# Side-chain swaps in a minibinder against an Alistipes N-acetyltransferase

Target, an N-acetyltransferase from Alistipes sp.: MAKHNVKNNRDEERYEMEVDGELAVIEYDFPQEGVIVLTHTFVPEHLEGRGLGSELVEAVLGDIRDQGWKMVPQCGFVAHYVQRHPQWEELLYNEVTVE

Starting minibinder: RAALELSREAEIVGDIMDRLARGELIEGFSAEDLERFLAMSPAEQERVLVELAERYARENGLSPDEYRRIAAEYGRVLRNSAVFEARRQLARLQ

Folding the sequences together gives this model.
Amino acid sequence: MAKHNVKNNRDEERYEMEVDGELAVIEYDFPQEGVIVLTHTFVPEHLEGRGLGSELVEAVLGDIRDQGWKMVPQCGFVAHYVQRHPQWEELLYNEVTVE
Amino acid sequence: RAALELSREAEIVGDIMDRLARGELIEGFSAEDLERFLAMSPAEQERVLVELAERYARENGLSPDEYRRIAAEYGRVLRNSAVFEARRQLARLQ
Repeated sequence: MAKHNVKNNRDEERYEMEVDGELAVIEYDFPQEGVIVLTHTFVPEHLEGRGLGSELVEAVLGDIRDQGWKMVPQCGFVAHYVQRHPQWEELLYNEVTVE
Repeated sequence: RAALELSREAEIVGDIMDRLARGELIEGFSAEDLERFLAMSPAEQERVLVELAERYARENGLSPDEYRRIAAEYGRVLRNSAVFEARRQLARLQ
């Protein structure tokens, strides 16, 4: 289970997870209603290797699903994560079939 | 070691995505080129993206073989972004 809260900072257009006083973030743009474009992932260097990037991505993808949005992952970390966890492919923009 | 290999894949696909997001991977496409791309099957779209990524790597002194392999492996996610960008660019030309 995620041990850290992830919040959507809409003013800064990024998801944030605070760990040990530092932020791990996924930045985004929202170019049209219902479509979120994930543009950058940043995890502070000394937090790397602790699975925090995966924890952040899981929480973000979960929120996108709960909001009913579709996503365009334009950053390598999220693209890599989706490749390795195909259950999230249904969120990809490009009219994946509706359940 | 496994973490290092994951980081490299993420770095390469990230570089390709960055080119797509900036419109640079499909720079110079006419409206007809964009329409043709959007009409292609998913498999053909993925093959076009592999070729574009390989060419980008060659032109920039990067590893064409690695870029080709990663672009093929991440084909669905890259196609998703490329289709989004192609539609956006086509709308601007019309």

Every structure here was computed rather than measured, as was every verdict on whether a swap strengthened, weakened or preserved binding.

## Round 1

With Gly14→Lys/Ala21→Gln/Glu73→Asn, the binder was predicted to hold the target much less firmly than the starting design, the first incumbent. Gln21 still lay against the target's Gln74, and Asn73 kept the backbone hydrogen bond to its Gln83. But Lys14 found no steady partner, and the binder's Val13 and Met17 lost packing. The lysine may have crowded helix 1 where glycine had grazed the target's Gly76.

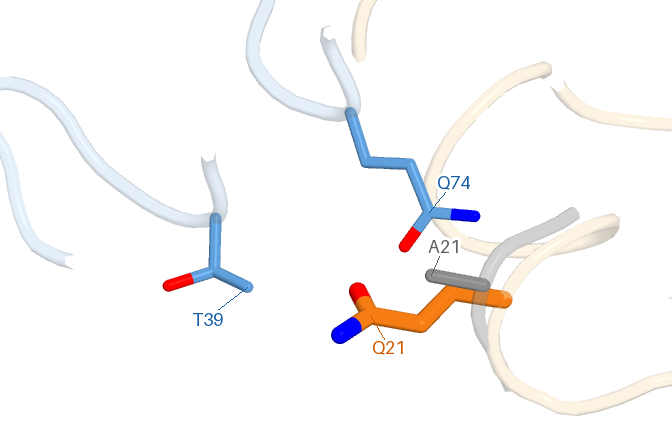
Ala21→Gln near the target's Thr39 and Gln74, with the old side chain gray, the new one orange and target residues blue. Dashes in these pictures mark polar contacts in a single prediction; the text counts only contacts that most of the models share.

## Round 2

As for Arg76→Gly/Val77→Trp/Arg79→Gln, the binder ended up binding far worse in the model. Gly76 gave up the salt bridge to the target's Glu89 and the packing on its Leu92. Trp77 reached the target's Pro73 and Gln79 its Val96, but the pose shifted, and new hydrogen bonds from helix 1 came with lost packing at the binder's Ala10 and Val13.

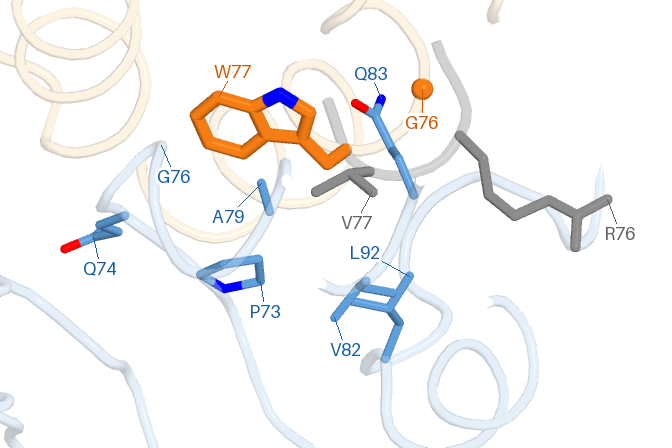
Val77→Trp/Arg76→Gly near the target's Pro73, Ala79 and Leu92.

## Round 3

The Glu9→Arg/Val77→Leu/Phe84→Ala mutant looked like a large step backward in predicted binding. No reliable complex emerged. The binder's Phe84 had covered the target's Val37, Val72 and Tyr93, so alanine plausibly left that hydrophobic patch bare, though either other swap could have contributed.

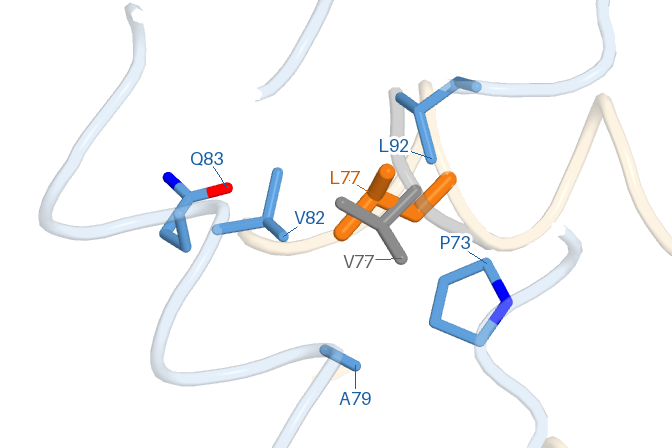
Val77→Leu near the target's Pro73, Ala79 and Val82.

## Round 4

With Leu6→Phe/Tyr74→Arg/Asn80→Ala, the modelled binder held the target less firmly. The binder's Tyr74 had packed on the target's Ala79, His80 and Gln83 and hydrogen-bonded to that histidine; arginine kept only Gln83, making it a likely culprit. Ala80 traded a hydrogen bond to the backbone of the target's Tyr93 for packing on that residue, while Phe6 had no steady partner.

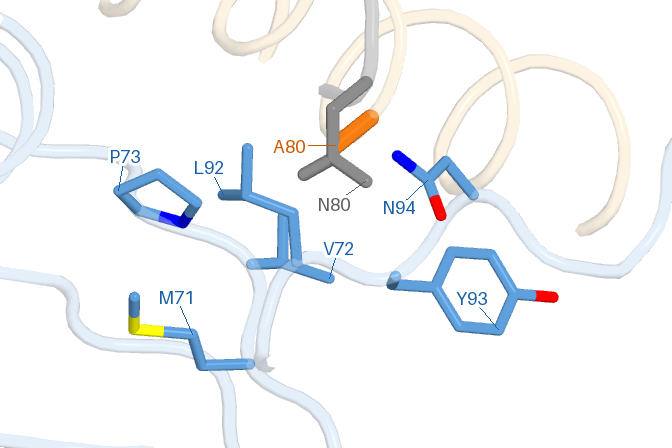
Asn80→Ala near the target's Leu92 and Tyr93.

## Round 5

As for Ala10→Tyr/Val77→Phe/Arg87→Met, predicted binding ended up far worse, and the binder could not be placed with confidence. Its Ala10 and Val77 had sat against the target's His80 and Ala79, respectively. Aromatic rings may have been too large for those close fits.

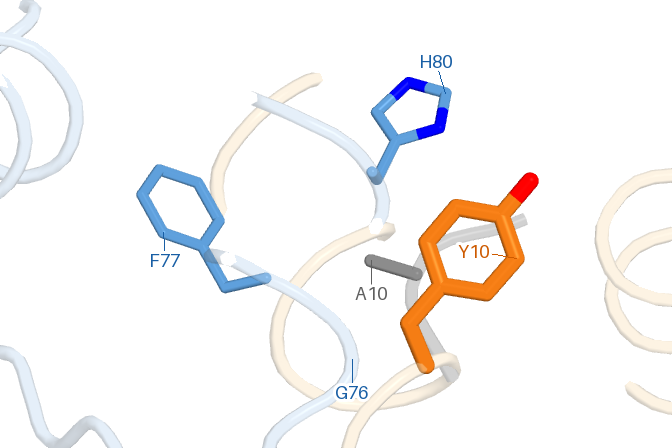
Ala10→Tyr near the target's Gly76, Phe77 and His80.

## Round 6

The Pro64→Val/Asn80→Ala/Phe84→Leu mutant looked like an improvement in the prediction and became the incumbent. Leu84 kept the target's Val72 and Tyr93 and exchanged its Val37 for Pro31, while Ala80 packed on its Leu92 and Tyr93. The binder's Val77 also reached the target's Val82, and Val64 made no steady contact. Smaller nonpolar side chains may have seated helix 4 better, but no swap could be credited alone.

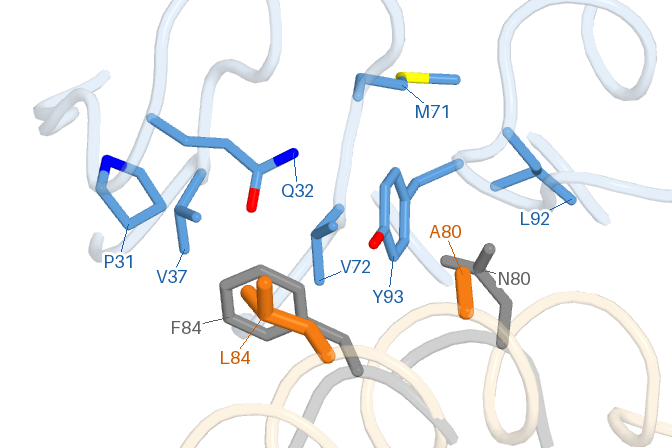
Phe84→Leu/Asn80→Ala near the target's Pro31, Val72, Leu92 and Tyr93.

## Round 7

With Arg87→Met alone, the binder was expected to hold the target much less firmly. In the new incumbent, Arg87 hydrogen-bonded to the target's Tyr93 and formed a salt bridge with its Glu95. Methionine kept neither and the pose shifted, suggesting that this position needed a polar tip.

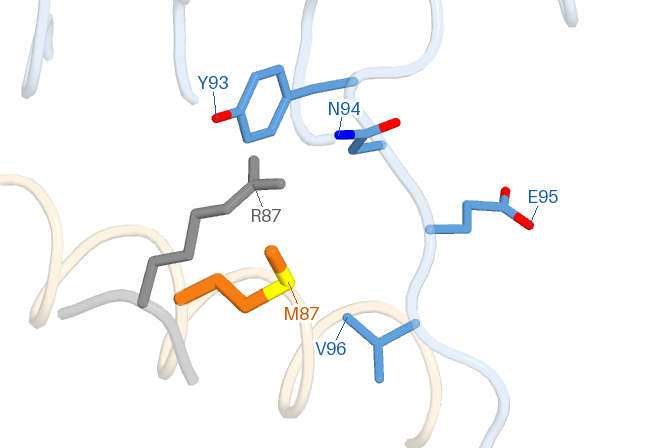
Arg87→Met near the target's Tyr93 and Glu95.

## Round 8

As for Leu4→Trp/Ser7→Thr/Arg87→Met, the binder ended up far worse in computed binding, with no dependable pose. Tryptophan may have overfilled the spot where the binder's Leu4 met the target's Val43 and Phe77, but Met87 had already been costly by itself.

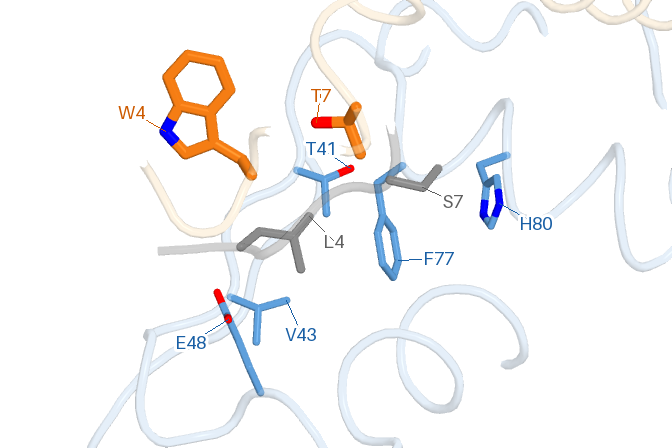
Leu4→Trp/Ser7→Thr laid onto the incumbent's pose, near the target's Val43, Phe77 and His80.

## Round 9

The Ala3→Leu/Ala10→Asp/Tyr74→Met mutant looked like a big step backward in the model. Asp10 hydrogen-bonded to the target's His80, but Leu3 lost alanine's contact with its Phe42, and Met74 merely brushed its Gln83. A flexible chain seemed a poor substitute for the tyrosine's broad ring.

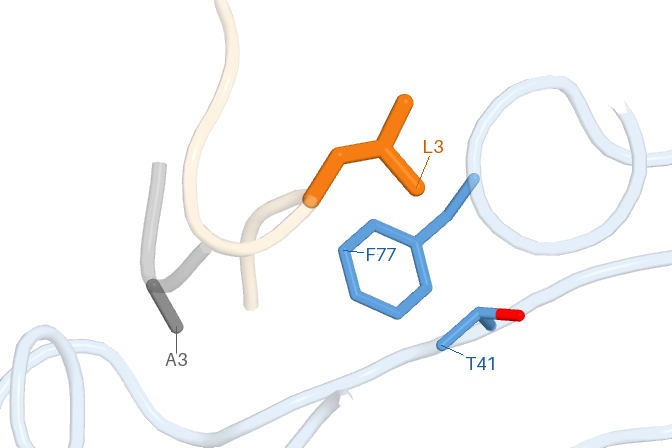
Ala3→Leu near the target's Thr41 and Phe77, with the old binder laid onto the new pose.

## Round 10

With Ala3→Arg/Glu73→Leu/Tyr74→Phe, the predicted hold on the target was much weaker. No trustworthy pose was found. Phe74 preserved the ring that had rested on the target's Ala79, His80 and Gln83, so the missing hydroxyl or the accompanying swaps may have mattered.

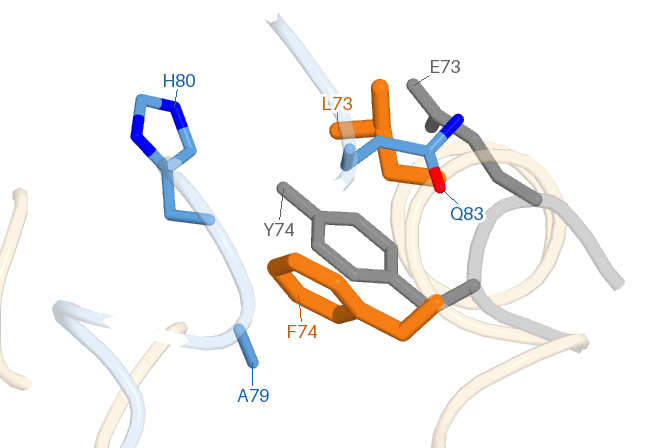
Tyr74→Phe/Glu73→Leu laid onto the incumbent's pose, near the target's Ala79, His80 and Gln83.

## Round 11

As for Ala3→Arg/Ala80→Ile/Arg87→Ala, the modelled binder ended up binding far worse. Ile80 reached the target's Val72 but left its Tyr93, and Arg3 lost the packing on its Phe42. Ala87 forfeited the polar links to the target's Tyr93 and Glu95, echoing round 7.

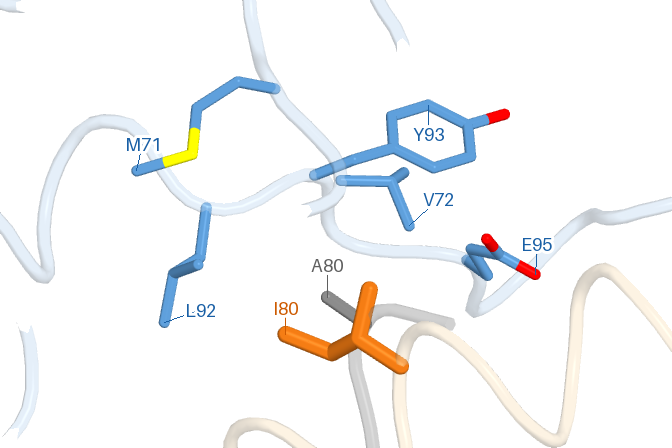
Ala80→Ile near the target's Val72, Leu92 and Tyr93.

## Round 12

Honestly, the Glu5→Leu/Ala80→Ser/Leu84→His mutant looked like a wash in predicted binding, and the incumbent stayed. Leu5 removed a like-charge pairing with the target's Glu48, and Ser80 hydrogen-bonded to the backbone of its Tyr93. His84 kept the target's Val72 and Tyr93 but lost Pro31, while the binder's Ser81 lost its hydrogen bond to the target's Gln74. Gains and losses may have cancelled.

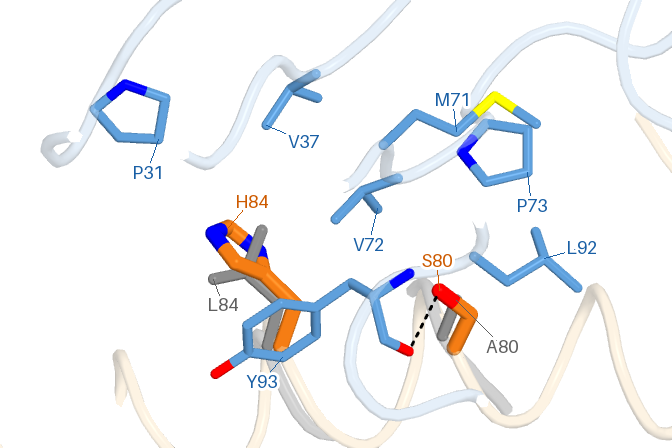
Leu84→His/Ala80→Ser near the target's Pro31, Val72, Leu92 and Tyr93.

## Round 13

With Ala2→Val/Arg79→Ser/Arg87→Leu, the binder was predicted to hold on much less firmly, and its placement was uncertain. Its Ala2 and Arg79 had made little contact, so suspicion fell on Leu87, which could not bond to the target's Tyr93 or Glu95 as arginine had.

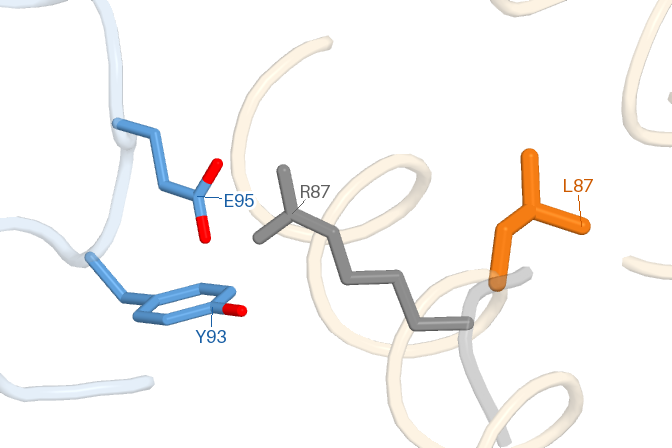
Arg87→Leu laid onto the incumbent's pose, near the target's Tyr93 and Glu95.

## Round 14

As for Arg87→Ile, the binder ended up with far worse expected binding and no credible pose. This lone swap strengthened the inference that a nonpolar side chain could not replace arginine's links to the target's Tyr93 and Glu95.

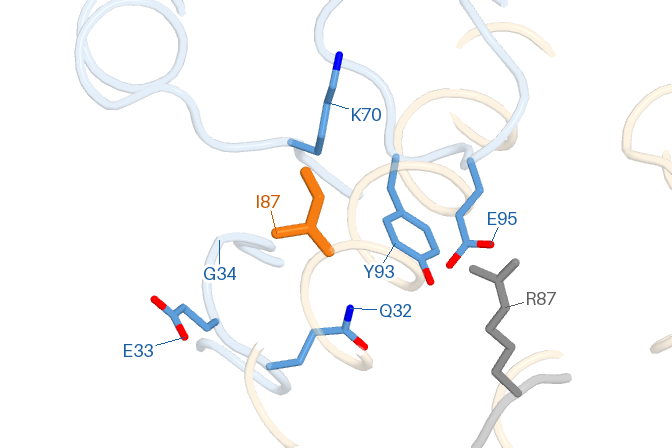
Arg87→Ile laid onto the incumbent's pose, near the target's Tyr93 and Glu95.

## Round 15

The Ala3→Arg/Glu73→Tyr/Val77→Phe mutant looked like a major step backward in the prediction. Tyr73 added packing on the target's Gln83, and Phe77 spread onto its Gln83 and Leu92. Meanwhile Arg3 only skimmed the target's Phe42, and the binder's Val13 left the target's Ala79. These contacts did not readily explain so large a drop.

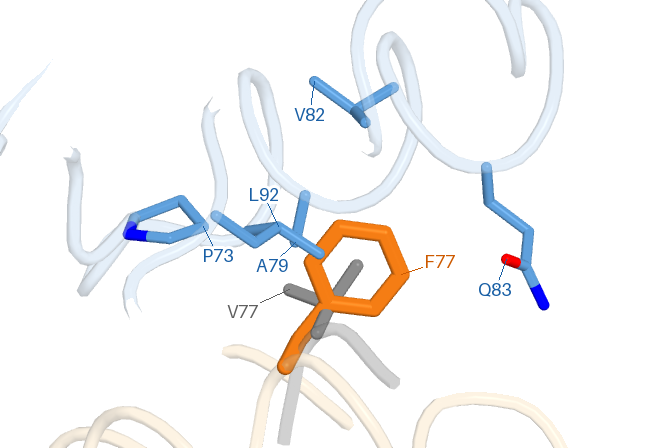
Val77→Phe near the target's Pro73, Ala79, Val82, Gln83 and Leu92.

## Round 16

With Arg87→Gln, the binder held the target more firmly in the model and took over as the incumbent. Gln87 gave up the salt bridge to the target's Glu95, yet kept the hydrogen bond to its Tyr93 and packed against that residue too. The binder's Glu5 also no longer sat close to the target's like-charged Glu48. Since methionine and isoleucine had each fared poorly, the hydrogen bond apparently mattered more than the charge.

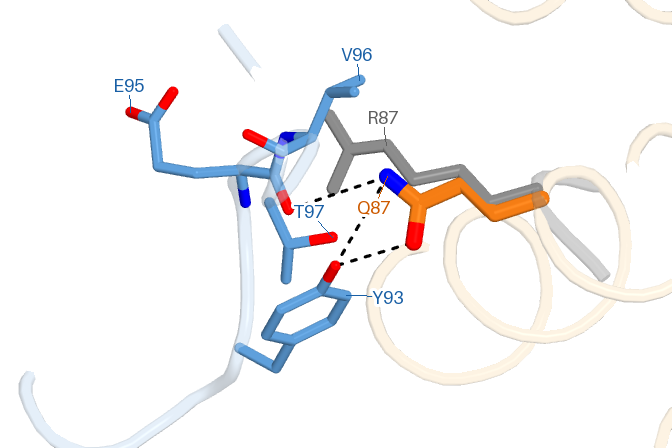
Arg87→Gln near the target's Tyr93 and Glu95.

## Round 17

As for Glu5→Trp/Glu73→Ile/Arg79→Tyr, computed binding ended up far worse, without a convincing complex. The binder's Glu5 and Arg79 had hardly met the target, and Glu73 bonded to the target's Gln83 through backbone. Those contacts left the result unexplained, although all the swaps put hydrophobic bulk in place of charge.

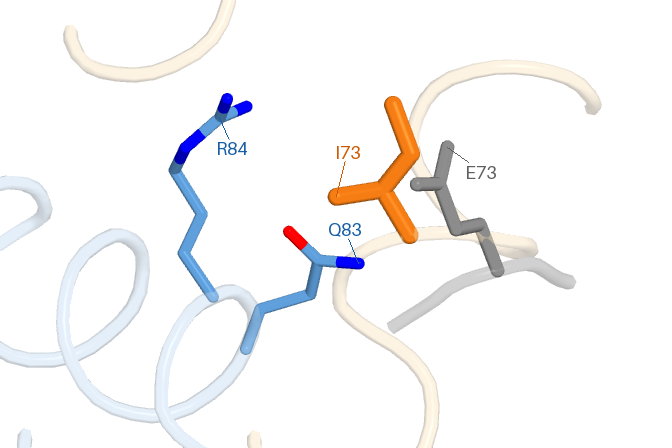
Glu73→Ile near the target's Gln83 and Arg84.

## Round 18

The Glu73→Ser/Leu78→Val/Ser81→Gln mutant looked like an improvement in modelled binding and was carried forward. The longer Gln81 kept serine's hydrogen bond to the target's Gln74 and added packing on its Val72, a plausible but untested source of the gain. Ser73 preserved the backbone bond to the target's Gln83, and Val78 had no steady partner. The binder's Val77 exchanged the target's Val82 for Leu92, which the binder's Ala80 relinquished.

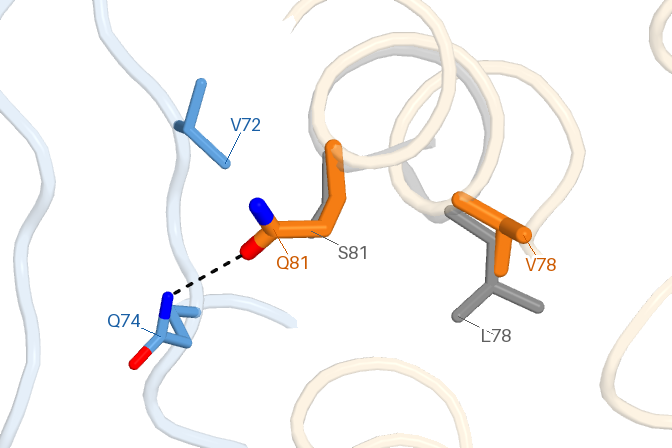
Ser81→Gln/Leu78→Val near the target's Val72 and Gln74.

## Round 19

With Glu9→Asn/Arg76→Gln/Arg79→Leu, the predicted grip was much less firm, and no pose could be trusted. The binder's Glu9 had hydrogen-bonded to the target's His80, and its Arg76 had paired with the target's Glu89. Neutral glutamine could not form that salt bridge, a possible cause shared with round 2.

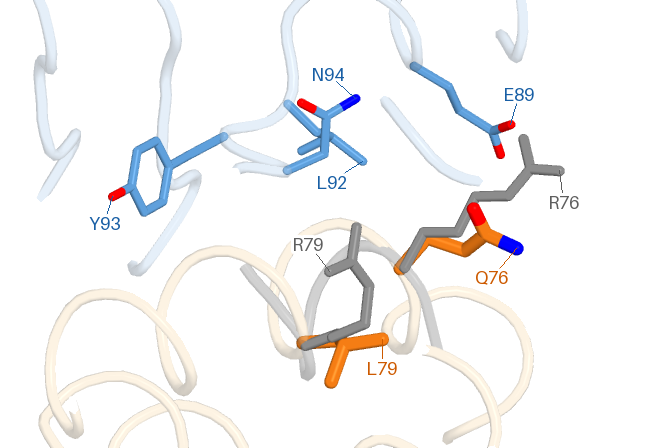
Arg76→Gln/Arg79→Leu laid onto the incumbent's pose, near the target's Glu89, Leu92 and Asn94.

## The final design

The best design came from round 18 and carried Pro64→Val/Glu73→Ser/Leu78→Val/Asn80→Ala/Ser81→Gln/Phe84→Leu/Arg87→Gln. It was predicted to bind far better than the start, with a confidently modelled interface.

Final sequence: RAALELSREAEIVGDIMDRLARGELIEGFSAEDLERFLAMSPAEQERVLVELAERYARENGLSVDEYRRIAASYGRVVRAQAVLEAQRQLARLQ

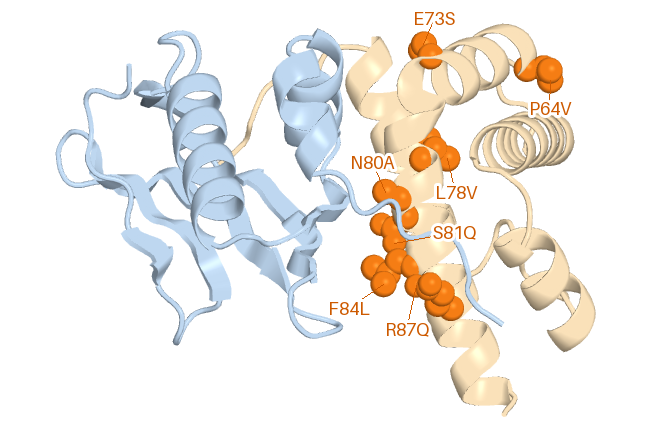
The final complex, with the target pale blue, the binder pale orange and side chains changed from the start as orange spheres.

## What the predictions favored

Helix 4 of the binder carried much of the interface. The clearest preference was at its position 87, for a side chain able to hydrogen-bond to the target's Tyr93, with glutamine ahead of arginine. Every design with a nonpolar residue there fared far worse.

The other preferences rested on combined swaps and were less certain. The predictions favored the binder's Tyr74 against the target's Ala79, His80 and Gln83, Arg76 opposite its Glu89, and a compact Val77 against its Pro73 and Leu92. Around the target's Tyr93, they favored a small residue at binder position 80 and leucine at 84, though serine and histidine there were tolerated in combination. The binder's Gln81 offered both a hydrogen bond to the target's Gln74 and packing on its Val72.

At the other end of the binder, the best design kept Leu4 and Leu6 on the target's Phe77, Glu9 and Ala10 at its His80, Val13 on its Ala79 and Met17 on its Gln74. The predictions argued against enlarging binder positions 3, 10 and 77, putting hydrophobic bulk at 73, replacing Tyr74 or removing the charge at 76. Extra contacts alone did not ensure better predicted binding.